Designing an antibody Fv against a DUF3861 family protein

The starting design is an antibody Fv that sits on a largely helical, positively charged face of its target, a DUF3861 family protein from Flavobacteriales. Every structure and binding outcome here comes from computation, not measurement.

Target: MGKKSNKYKLSLELIELIRPDNSEYLPIVIEFDNHDNIFKIIERMKKRNRFKTEQQSVEFAIGLKLFSEVMLKNKDNPLFE

Starting design: VH: EVQLEQSGAELMKPGASVKISCKATGYDNISNLMEWIKQRPGHSLEWIGEIIILVGSTYYNEKVKGKVTFTADASSNTAYMQLSSLTSEDSAVYYCAREDVDNYYWGQGTTLTVSS VL: DIELTQSPATLSVTPGDSVSLSCRASQSVEDWLHWYQQKSHESPRLLIKYATTRASGIPSRFSGSGSGTDFTLSINSVETEDFGVYFCQQTGSKVITFGGGTKLDIK

Computed backbone of the complex, before any changes:
Amino acid sequence: MGKKSNKYKLSLELIELIRPDNSEYLPIVIEFDNHDNIFKIIERMKKRNRFKTEQQSVEFAIGLKLFSEVMLKNKDNPLFE
Amino acid sequence: EVQLEQSGAELMKPGASVKISCKATGYDNISNLMEWIKQRPGHSLEWIGEIIILVGSTYYNEKVKGKVTFTADASSNTAYMQLSSLTSEDSAVYYCAREDVDNYYWGQGTTLTVSS
Amino acid sequence: DIELTQSPATLSVTPGDSVSLSCRASQSVEDWLHWYQQKSHESPRLLIKYATTRASGIPSRFSGSGSGTDFTLSINSVETEDFGVYFCQQTGSKVITFGGGTKLDIK
């Protein structure tokens, strides 16, 4: 159980390419911390119903939390100027 | 230990415009929803809408469409609400609010008085 | 929009009494119902989140119950600092709404 931040794992696996190639893409697994309960944020975003599908609300919430955390921890990176 | 500090009280004339600010400190997460709430004297709380500071994404209560504009400055973790074409019905205390892990933080409120 | 109806509008009690405040939603909000206390000239203070969970730092004399459309805030043994207005709020739809409030007065 985290003391200061919640701990999360995110996994990305390729299911199907539009144009298949012969490359093998292993799953990407990342572990990260976030102060928010991201699952509650996801549920609030779904209830707000801002998107055509509930899955888009999930995608948006997760993407926003990941991007913002990287940005805030790297404010001096020219990419975020 | 999130703190929301709002700009000071405003005394305005009908027809003017005003911009109220809300700066978040103590927890620098600009991707959460920042809510705006209106409270007229003797009335309940009325949700105005919300903004995500990082992306500037906004959603407005239909009741305030055309009256209110939200903006934000991500670099200063500050949200803004502009009210236009002020009338006496806009006289109220305006709050910003956002959720943290164990709590829901409210700004101290900004009193707007519109009088002829 | 989901309408929240609070009752009674005013409740007069003596310190030490136990009270229950009602909030009824026009449609189910599941457990997306929250309770606030507001004292004169102050910001609202979150008491109960998700119908039943006390917010951090809230005394155990406050408790919430209910789900769906009928919700109750209970205050066991009211203290003098508890007088003020109590609001319910729902966040279970695209438009957030608040109840009209219950004023808790000293008798």

The prefixes H: and L: mark the binder's heavy and light chains, each numbered sequentially, and unprefixed residues belong to the target. H:Glu35, H:Glu50, H:Glu99 and L:Glu30 form salt bridges with a basic cluster of Arg44, Lys47, Arg48 and Arg50. CDR-H1 reaches His35, Asp36 and Lys65, while CDR-H2 covers a hydrophobic patch of Phe60, Leu64, Phe67 and Met71. Each step modifies the incumbent, the best design so far, and is compared with it.

1. Problem: H:Tyr27 rests on His35, H:Asn29 hydrogen-bonds to Asp36 and Lys65, and H:Ile52 lies against Phe60 and Leu64. Is weaker binding expected with H:Y27Q, H:N29H and H:I52S? Solution: Yes, weaker binding is predicted, and the incumbent stays. H:Gln27 and H:His29 only graze the area around Leu72, and H:Ser52 hardly reaches Leu64. Lys65 also loses its bonds to H:Ser31 and H:Asn32, so both polar and nonpolar losses probably contribute.

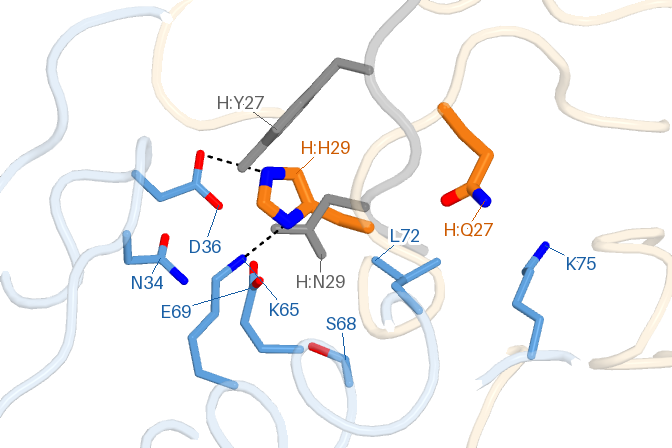
H:N29H and H:Y27Q near Asp36, Lys65, Glu69 and Leu72, with old side chains gray, new ones orange and target residues blue. Dashes in these pictures mark polar contacts in a single prediction; some don't hold up in repeat predictions, and the text doesn't count them.

2. Problem: H:Val101 touches His35, L:Glu30 pairs with Lys47, L:Thr52 has no lasting contact, and L:Ile96 leans on Arg48. Do H:V101T, L:E30K, L:T52S and L:I96V strengthen predicted binding? Solution: No, predicted binding gets weaker, and the set is dropped. H:Thr101 and L:Val96 make only glancing contacts, and L:Lys30 puts a positive charge beside Lys47. Turning attraction into repulsion is a plausible cause, though it is not tested alone.

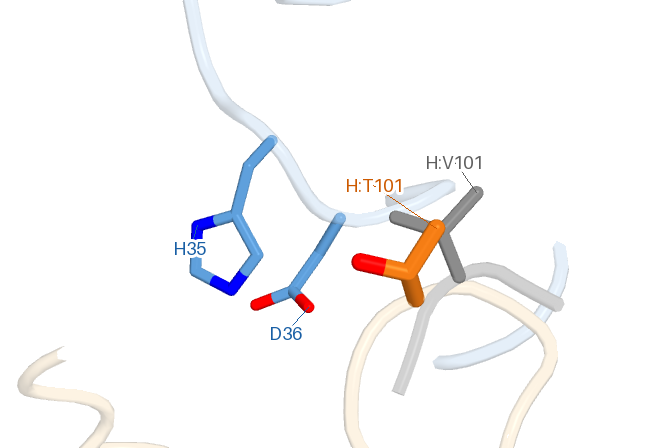
H:V101T beside His35 and Asp36.

3. Problem: H:Leu33, in CDR-H1, only brushes Arg48. What is the expected outcome of H:L33P? Solution: Binding is expected to improve, and this variant becomes the incumbent. The proline settles against Arg44, which gains hydrogen bonds with H:Asn32 and the backbone of H:Glu99. Proline restricts the backbone and may hold the loop in a shape that suits this arginine.

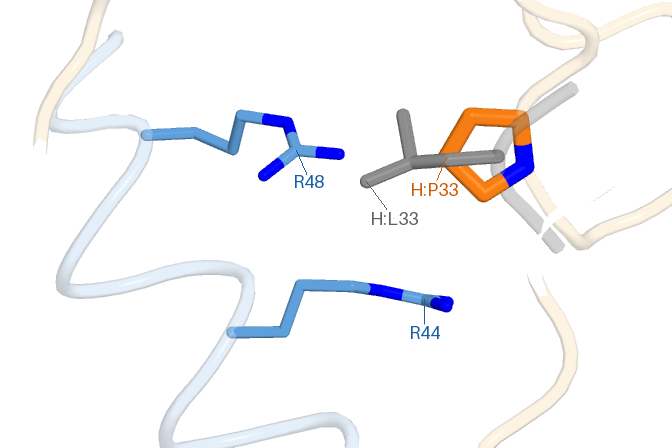
H:L33P with Arg44 and Arg48.

4. Problem: H:Asn29 bonds to Asp36 and Lys65, H:Ser57 skims Phe60, and H:Tyr104 has no stable contact. Could you check whether H:N29D, H:S57A and H:Y104F are predicted to give the target a stronger partner? Solution: Yes, a stronger partner is predicted, and all three are carried forward. H:Asp29 forms a salt bridge with Lys65, hydrogen-bonds to His35 and fits against His35 and Leu72. H:Ala57 and H:Phe104 do not engage the target. The new charge pair may outweigh the closeness of negative Asp36, but the substitutions cannot be credited separately.

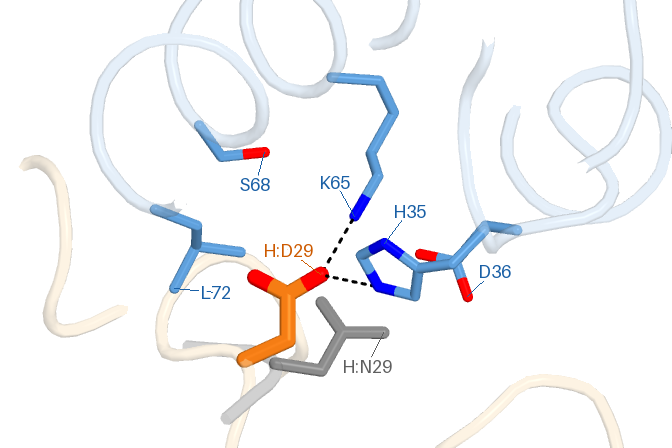
H:N29D among His35, Asp36, Lys65, Ser68 and Leu72.

5. Problem: H:Glu50 bridges Arg48 and Arg50, H:Val101 now rests on Lys40 and Ile41, and L:Trp32 covers Glu43, Arg44 and Lys47. How will H:E50L, H:V101L and L:W32F affect complex formation? Solution: It is predicted to be strongly disfavoured, so the incumbent stands. L:Phe32 keeps the same neighbours and H:Leu101 shifts to His35 and Asp36, but H:Leu50 scarcely meets the arginines. Losing its salt bridges is the likeliest cost.

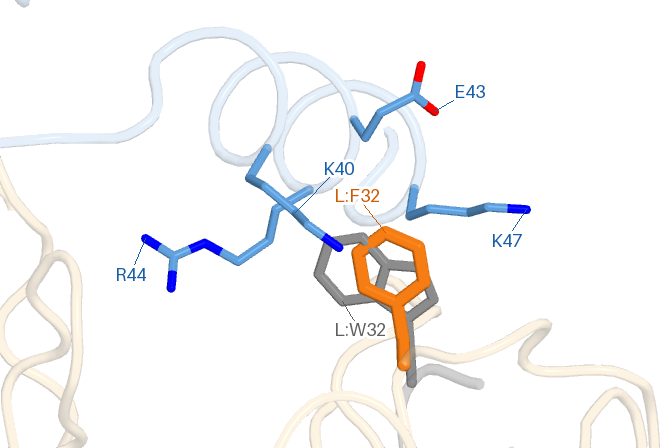
L:W32F with Lys40, Glu43, Arg44 and Lys47.

6. Problem: H:Gly56 and H:Thr58 lack lasting contacts, and H:Asp100 sits near the like charge of Asp36. L:Lys94 touches Asn49 and bonds through its backbone to Lys47 and Arg50. Is weaker binding expected with H:G56N, H:T58I, H:D100E and L:K94S? Solution: No, better binding is predicted, and all four join the incumbent. H:Asn56 and H:Ile58 remain unengaged, while H:Glu100 leaves Asp36 and grazes Arg44. L:Ser94 keeps the backbone bonds and nestles against Arg48, which gains a bond to the L:Thr91 backbone. Less repulsion and a closer CDR-L3 fit may both help.

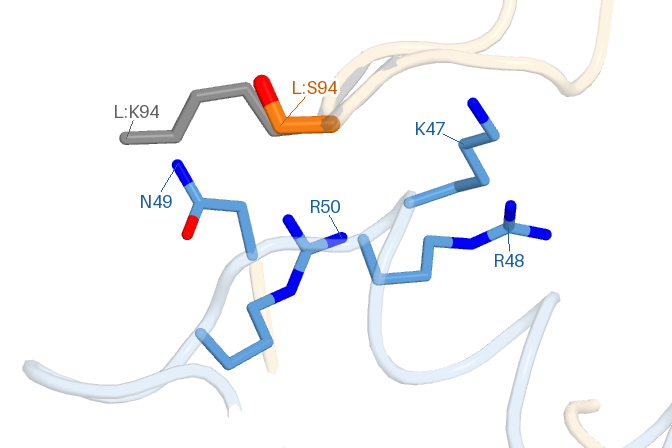
L:K94S alongside Lys47, Arg48, Asn49 and Arg50.

7. Problem: H:Val101, in CDR-H3, lies against Lys40 and Ile41. Does H:V101G strengthen modelled binding? Solution: No, modelled binding gets weaker, and valine stays. Glycine makes a backbone hydrogen bond to Asp36, but the side-chain packing disappears, H:Glu100 approaches Asp36, and the Arg44 hydrogen bonds from step 3 are lost. Valine probably both fills space and steadies the loop.

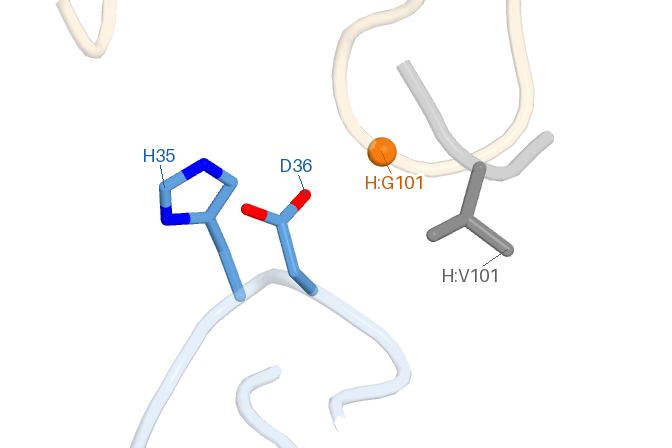
H:V101G near His35 and Asp36, with the old binder laid onto the new pose.

8. Problem: H:Asn32 bonds to Arg44, H:Val101 meets Lys40 and Ile41, L:Ser93 skims Lys47 and Arg48, and L:Ser94 holds Lys47, Arg48 and Arg50. What outcome is expected from H:N32L, H:V101Y, L:S93Q and L:S94D? Solution: Binding is expected to be much impaired, and none is kept. H:Leu32 loses the Arg44 bond, H:Tyr101 moves to His35 and Asn37, and L:Asp94 releases Arg50. His35 also loses its bonds to H:Tyr27 and H:Asp29, perhaps because the new tyrosine crowds them. A backbone bond from L:Gln93 to Arg44 apparently cannot compensate.

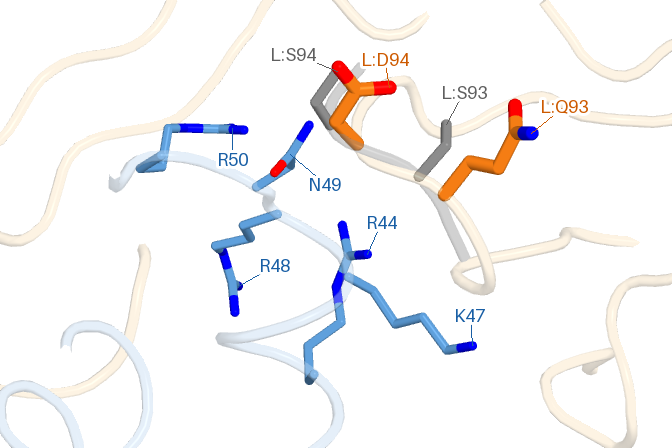
L:S94D and L:S93Q near Arg44, Lys47, Arg48 and Arg50.

9. Problem: L:Glu30, in CDR-L1, forms a salt bridge with Lys47. Could you check whether L:E30D is expected to make a stronger partner? Solution: No, an equivalent one is predicted, and the incumbent is retained. The shorter aspartate still pairs with Lys47, suggesting that charge matters more than length here.

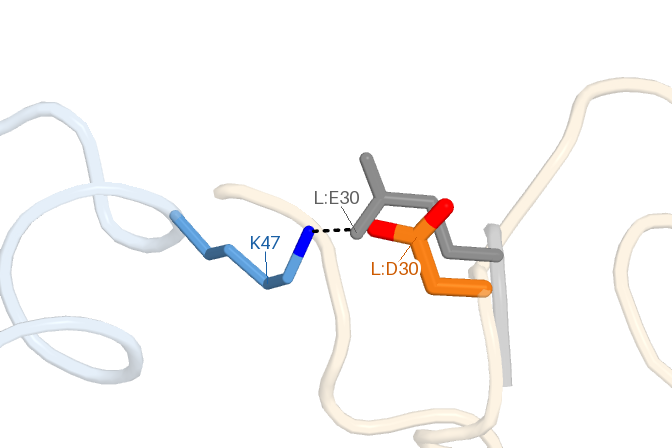
L:E30D beside Lys47.

10. Problem: L:Ala55, in CDR-L2, has no persistent contact with the target. How will L:A55S affect complex formation? Solution: It is predicted to be essentially unaffected, and alanine stays. Serine does not engage the target either, so its hydroxyl presumably adds nothing to the interface.

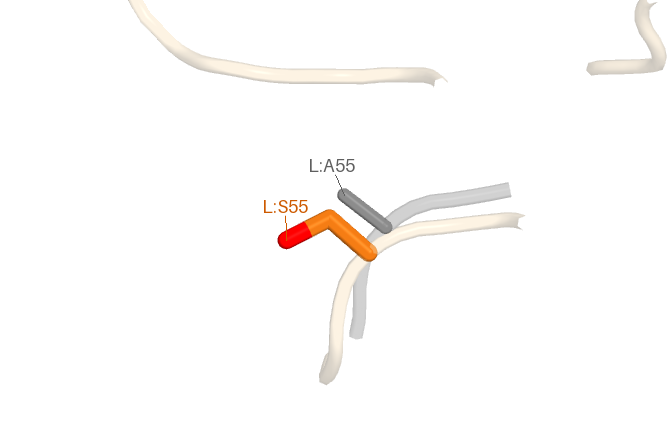
L:A55S, with no target residue close enough to be drawn.

11. Problem: H:Asp29 engages His35, Lys65 and Leu72, and H:Leu54 spans Leu64, Phe67, Ser68 and Met71. H:Glu99 holds Arg44 and Arg48, while L:Ser94 meets Lys47, Arg48 and Arg50. Is weaker binding expected with H:D29L, H:L54V, H:E99Q and L:S94Q? Solution: Yes, weaker binding is predicted, and the set is discarded. H:Leu29 and H:Gln99 disengage, H:Val54 reaches only Met71, and L:Gln94 keeps only the backbone bond to Lys47. Lost salt bridges and thinner hydrophobic cover probably share the blame.

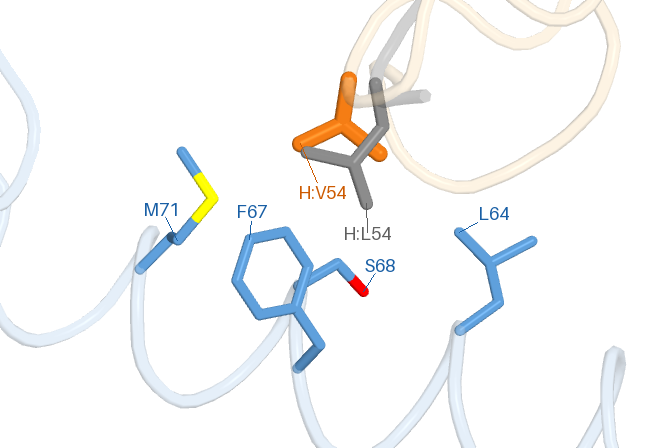
H:L54V with Leu64, Phe67, Ser68 and Met71.

12. Problem: H:Asn32 bonds to Arg44, which H:Glu100 grazes. L:Ser94 bonds to Lys47 and Arg50 and, like L:Ile96, leans on Arg48. Do H:N32R, H:E100L, L:S94E and L:I96K strengthen computed binding? Solution: No, computed binding gets far weaker, and the incumbent stays. H:Arg32 gains a salt bridge to Asp36, but H:Leu100 has no stable partner, L:Glu94 trades its Arg50 bond for one to Arg44, and H:Tyr27 leaves His35. L:Lys96 brings positive charge against Arg44, which probably adds repulsion to these losses.

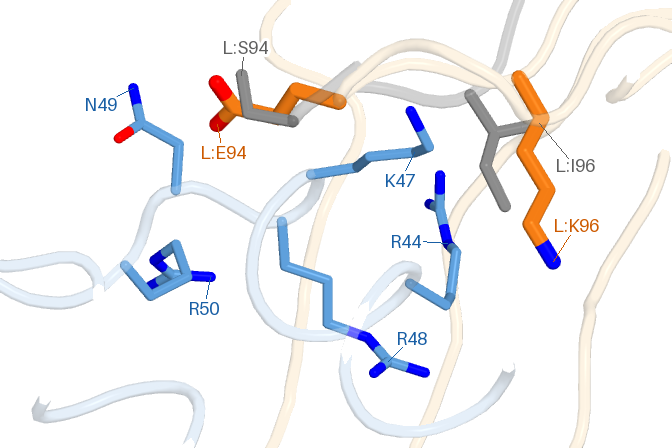
L:S94E and L:I96K among Arg44, Lys47, Arg48 and Arg50.

13. Problem: H:Glu50, in CDR-H2, pairs with Arg48 and Arg50. What is the expected outcome of H:E50A? Solution: Binding is expected to be greatly impaired, so glutamate stays. Alanine merely brushes Arg48, the salt bridges vanish, and Arg44 loses contacts with H:Asn32, H:Pro33 and the H:Glu99 backbone. This lone substitution supports the reading of step 5: the carboxylate seems to anchor the binder on the basic cluster.

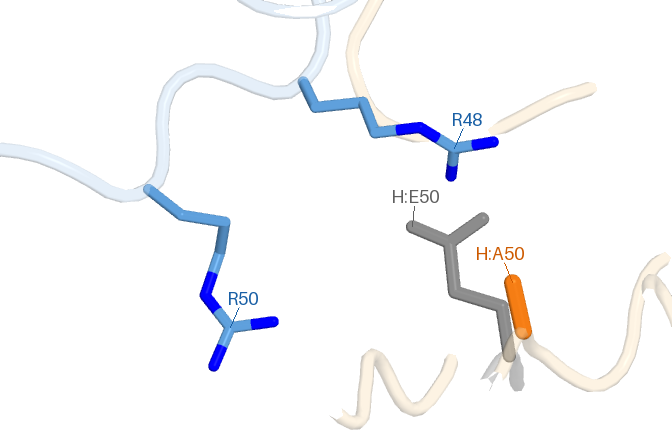
H:E50A with Arg48 and Arg50.

14. Problem: H:Tyr27 rests on and bonds to His35, H:Pro33 lies against Arg44, L:Tyr50 skims Lys40, and L:Ser93 grazes Lys47 and Arg48. How will H:Y27L, H:P33I, L:Y50R and L:S93E affect complex formation? Solution: It is predicted to be disfavoured, and none is adopted. H:Leu27 loses His35, H:Ile33 shifts to Arg48, and L:Glu93 hardly reaches Lys47. New salt bridges, including L:Arg50 to Glu43, seemingly fail to repay the lost packing and hydrogen bonds at His35 and Arg44.

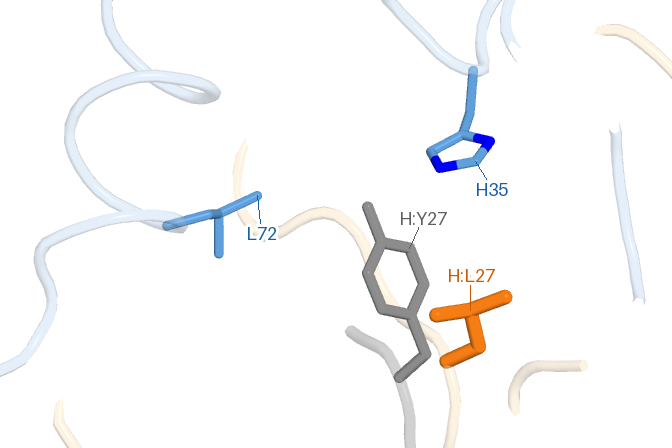
H:Y27L near His35 and Leu72.

15. Problem: H:Val55 covers Phe60 and Leu64, L:Tyr50 brushes Lys40, L:Gly92 skims Lys47, and L:Ser94 holds Lys47, Arg48 and Arg50. Could you check whether H:V55S, L:Y50G, L:G92S and L:S94T are expected to make a stronger partner? Solution: No, a far weaker one is predicted, and the incumbent stands. H:Ser55 keeps only Phe60, L:Gly50 disengages, and L:Ser92 still skims Lys47. L:Thr94 swaps packing against Arg48 for a bond to its backbone, while L:Thr91 loses its own bond to Arg48. Reduced packing may contribute, but these modest changes do not explain so large a drop.

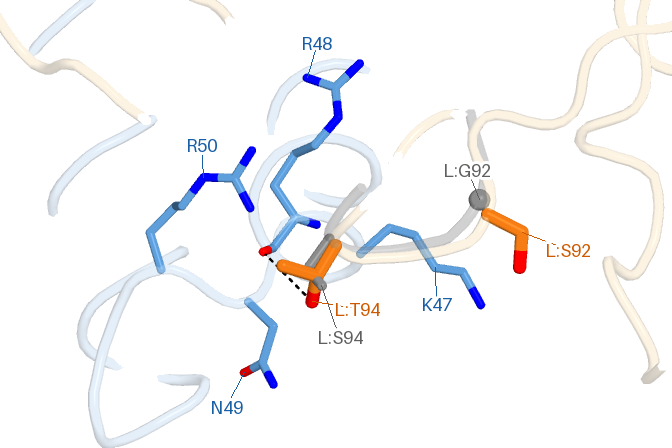
L:S94T and L:G92S beside Lys47, Arg48, Asn49 and Arg50.

The best design overall is the incumbent from step 6, predicted to bind far better than the start and modelled with a confident interface. It carries H:N29D, H:L33P, H:G56N, H:S57A, H:T58I, H:D100E, H:Y104F and L:K94S.

Final design: VH: EVQLEQSGAELMKPGASVKISCKATGYDDISNPMEWIKQRPGHSLEWIGEIIILVNAIYYNEKVKGKVTFTADASSNTAYMQLSSLTSEDSAVYYCAREEVDNFYWGQGTTLTVSS VL: DIELTQSPATLSVTPGDSVSLSCRASQSVEDWLHWYQQKSHESPRLLIKYATTRASGIPSRFSGSGSGTDFTLSINSVETEDFGVYFCQQTGSSVITFGGGTKLDIK

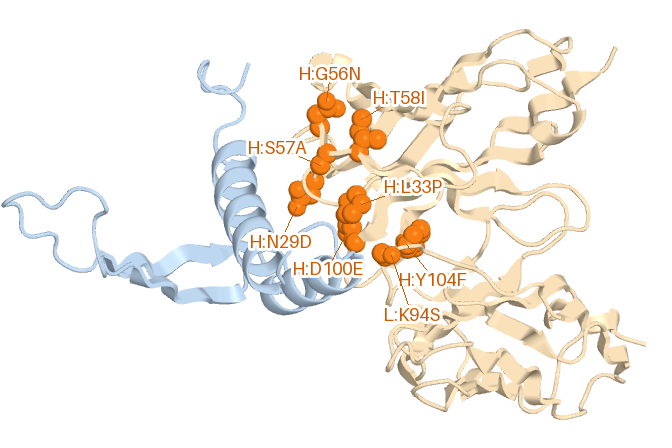
The whole final complex, with the target pale blue, the binder pale orange and side chains that differ from the start as orange spheres.

The predictions favour acidic side chains facing the target's basic cluster. H:Glu50 at Arg48 and Arg50 has the clearest support, with H:Glu35 and H:Glu99 also meeting Arg48, and either acid at L:30 serving Lys47. Single substitutions further favour proline at H:33, against Arg44, and valine over glycine at H:101, against Lys40 and Ile41.

With less certainty, because they changed in groups, the predictions favour H:Tyr27 at His35, H:Asp29 at Lys65 and H:Asn32 at Arg44. The same holds for nonpolar H:Ile52, H:Leu54 and H:Val55 over the hydrophobic patch, and for small L:Ser94 and nonpolar L:Ile96 beside Arg48. They argue against removing the charge at H:50, placing lysine at L:30 or L:96, shrinking the side chains over the hydrophobic patch, and gaining new salt bridges at the expense of the fit around His35 and Arg44.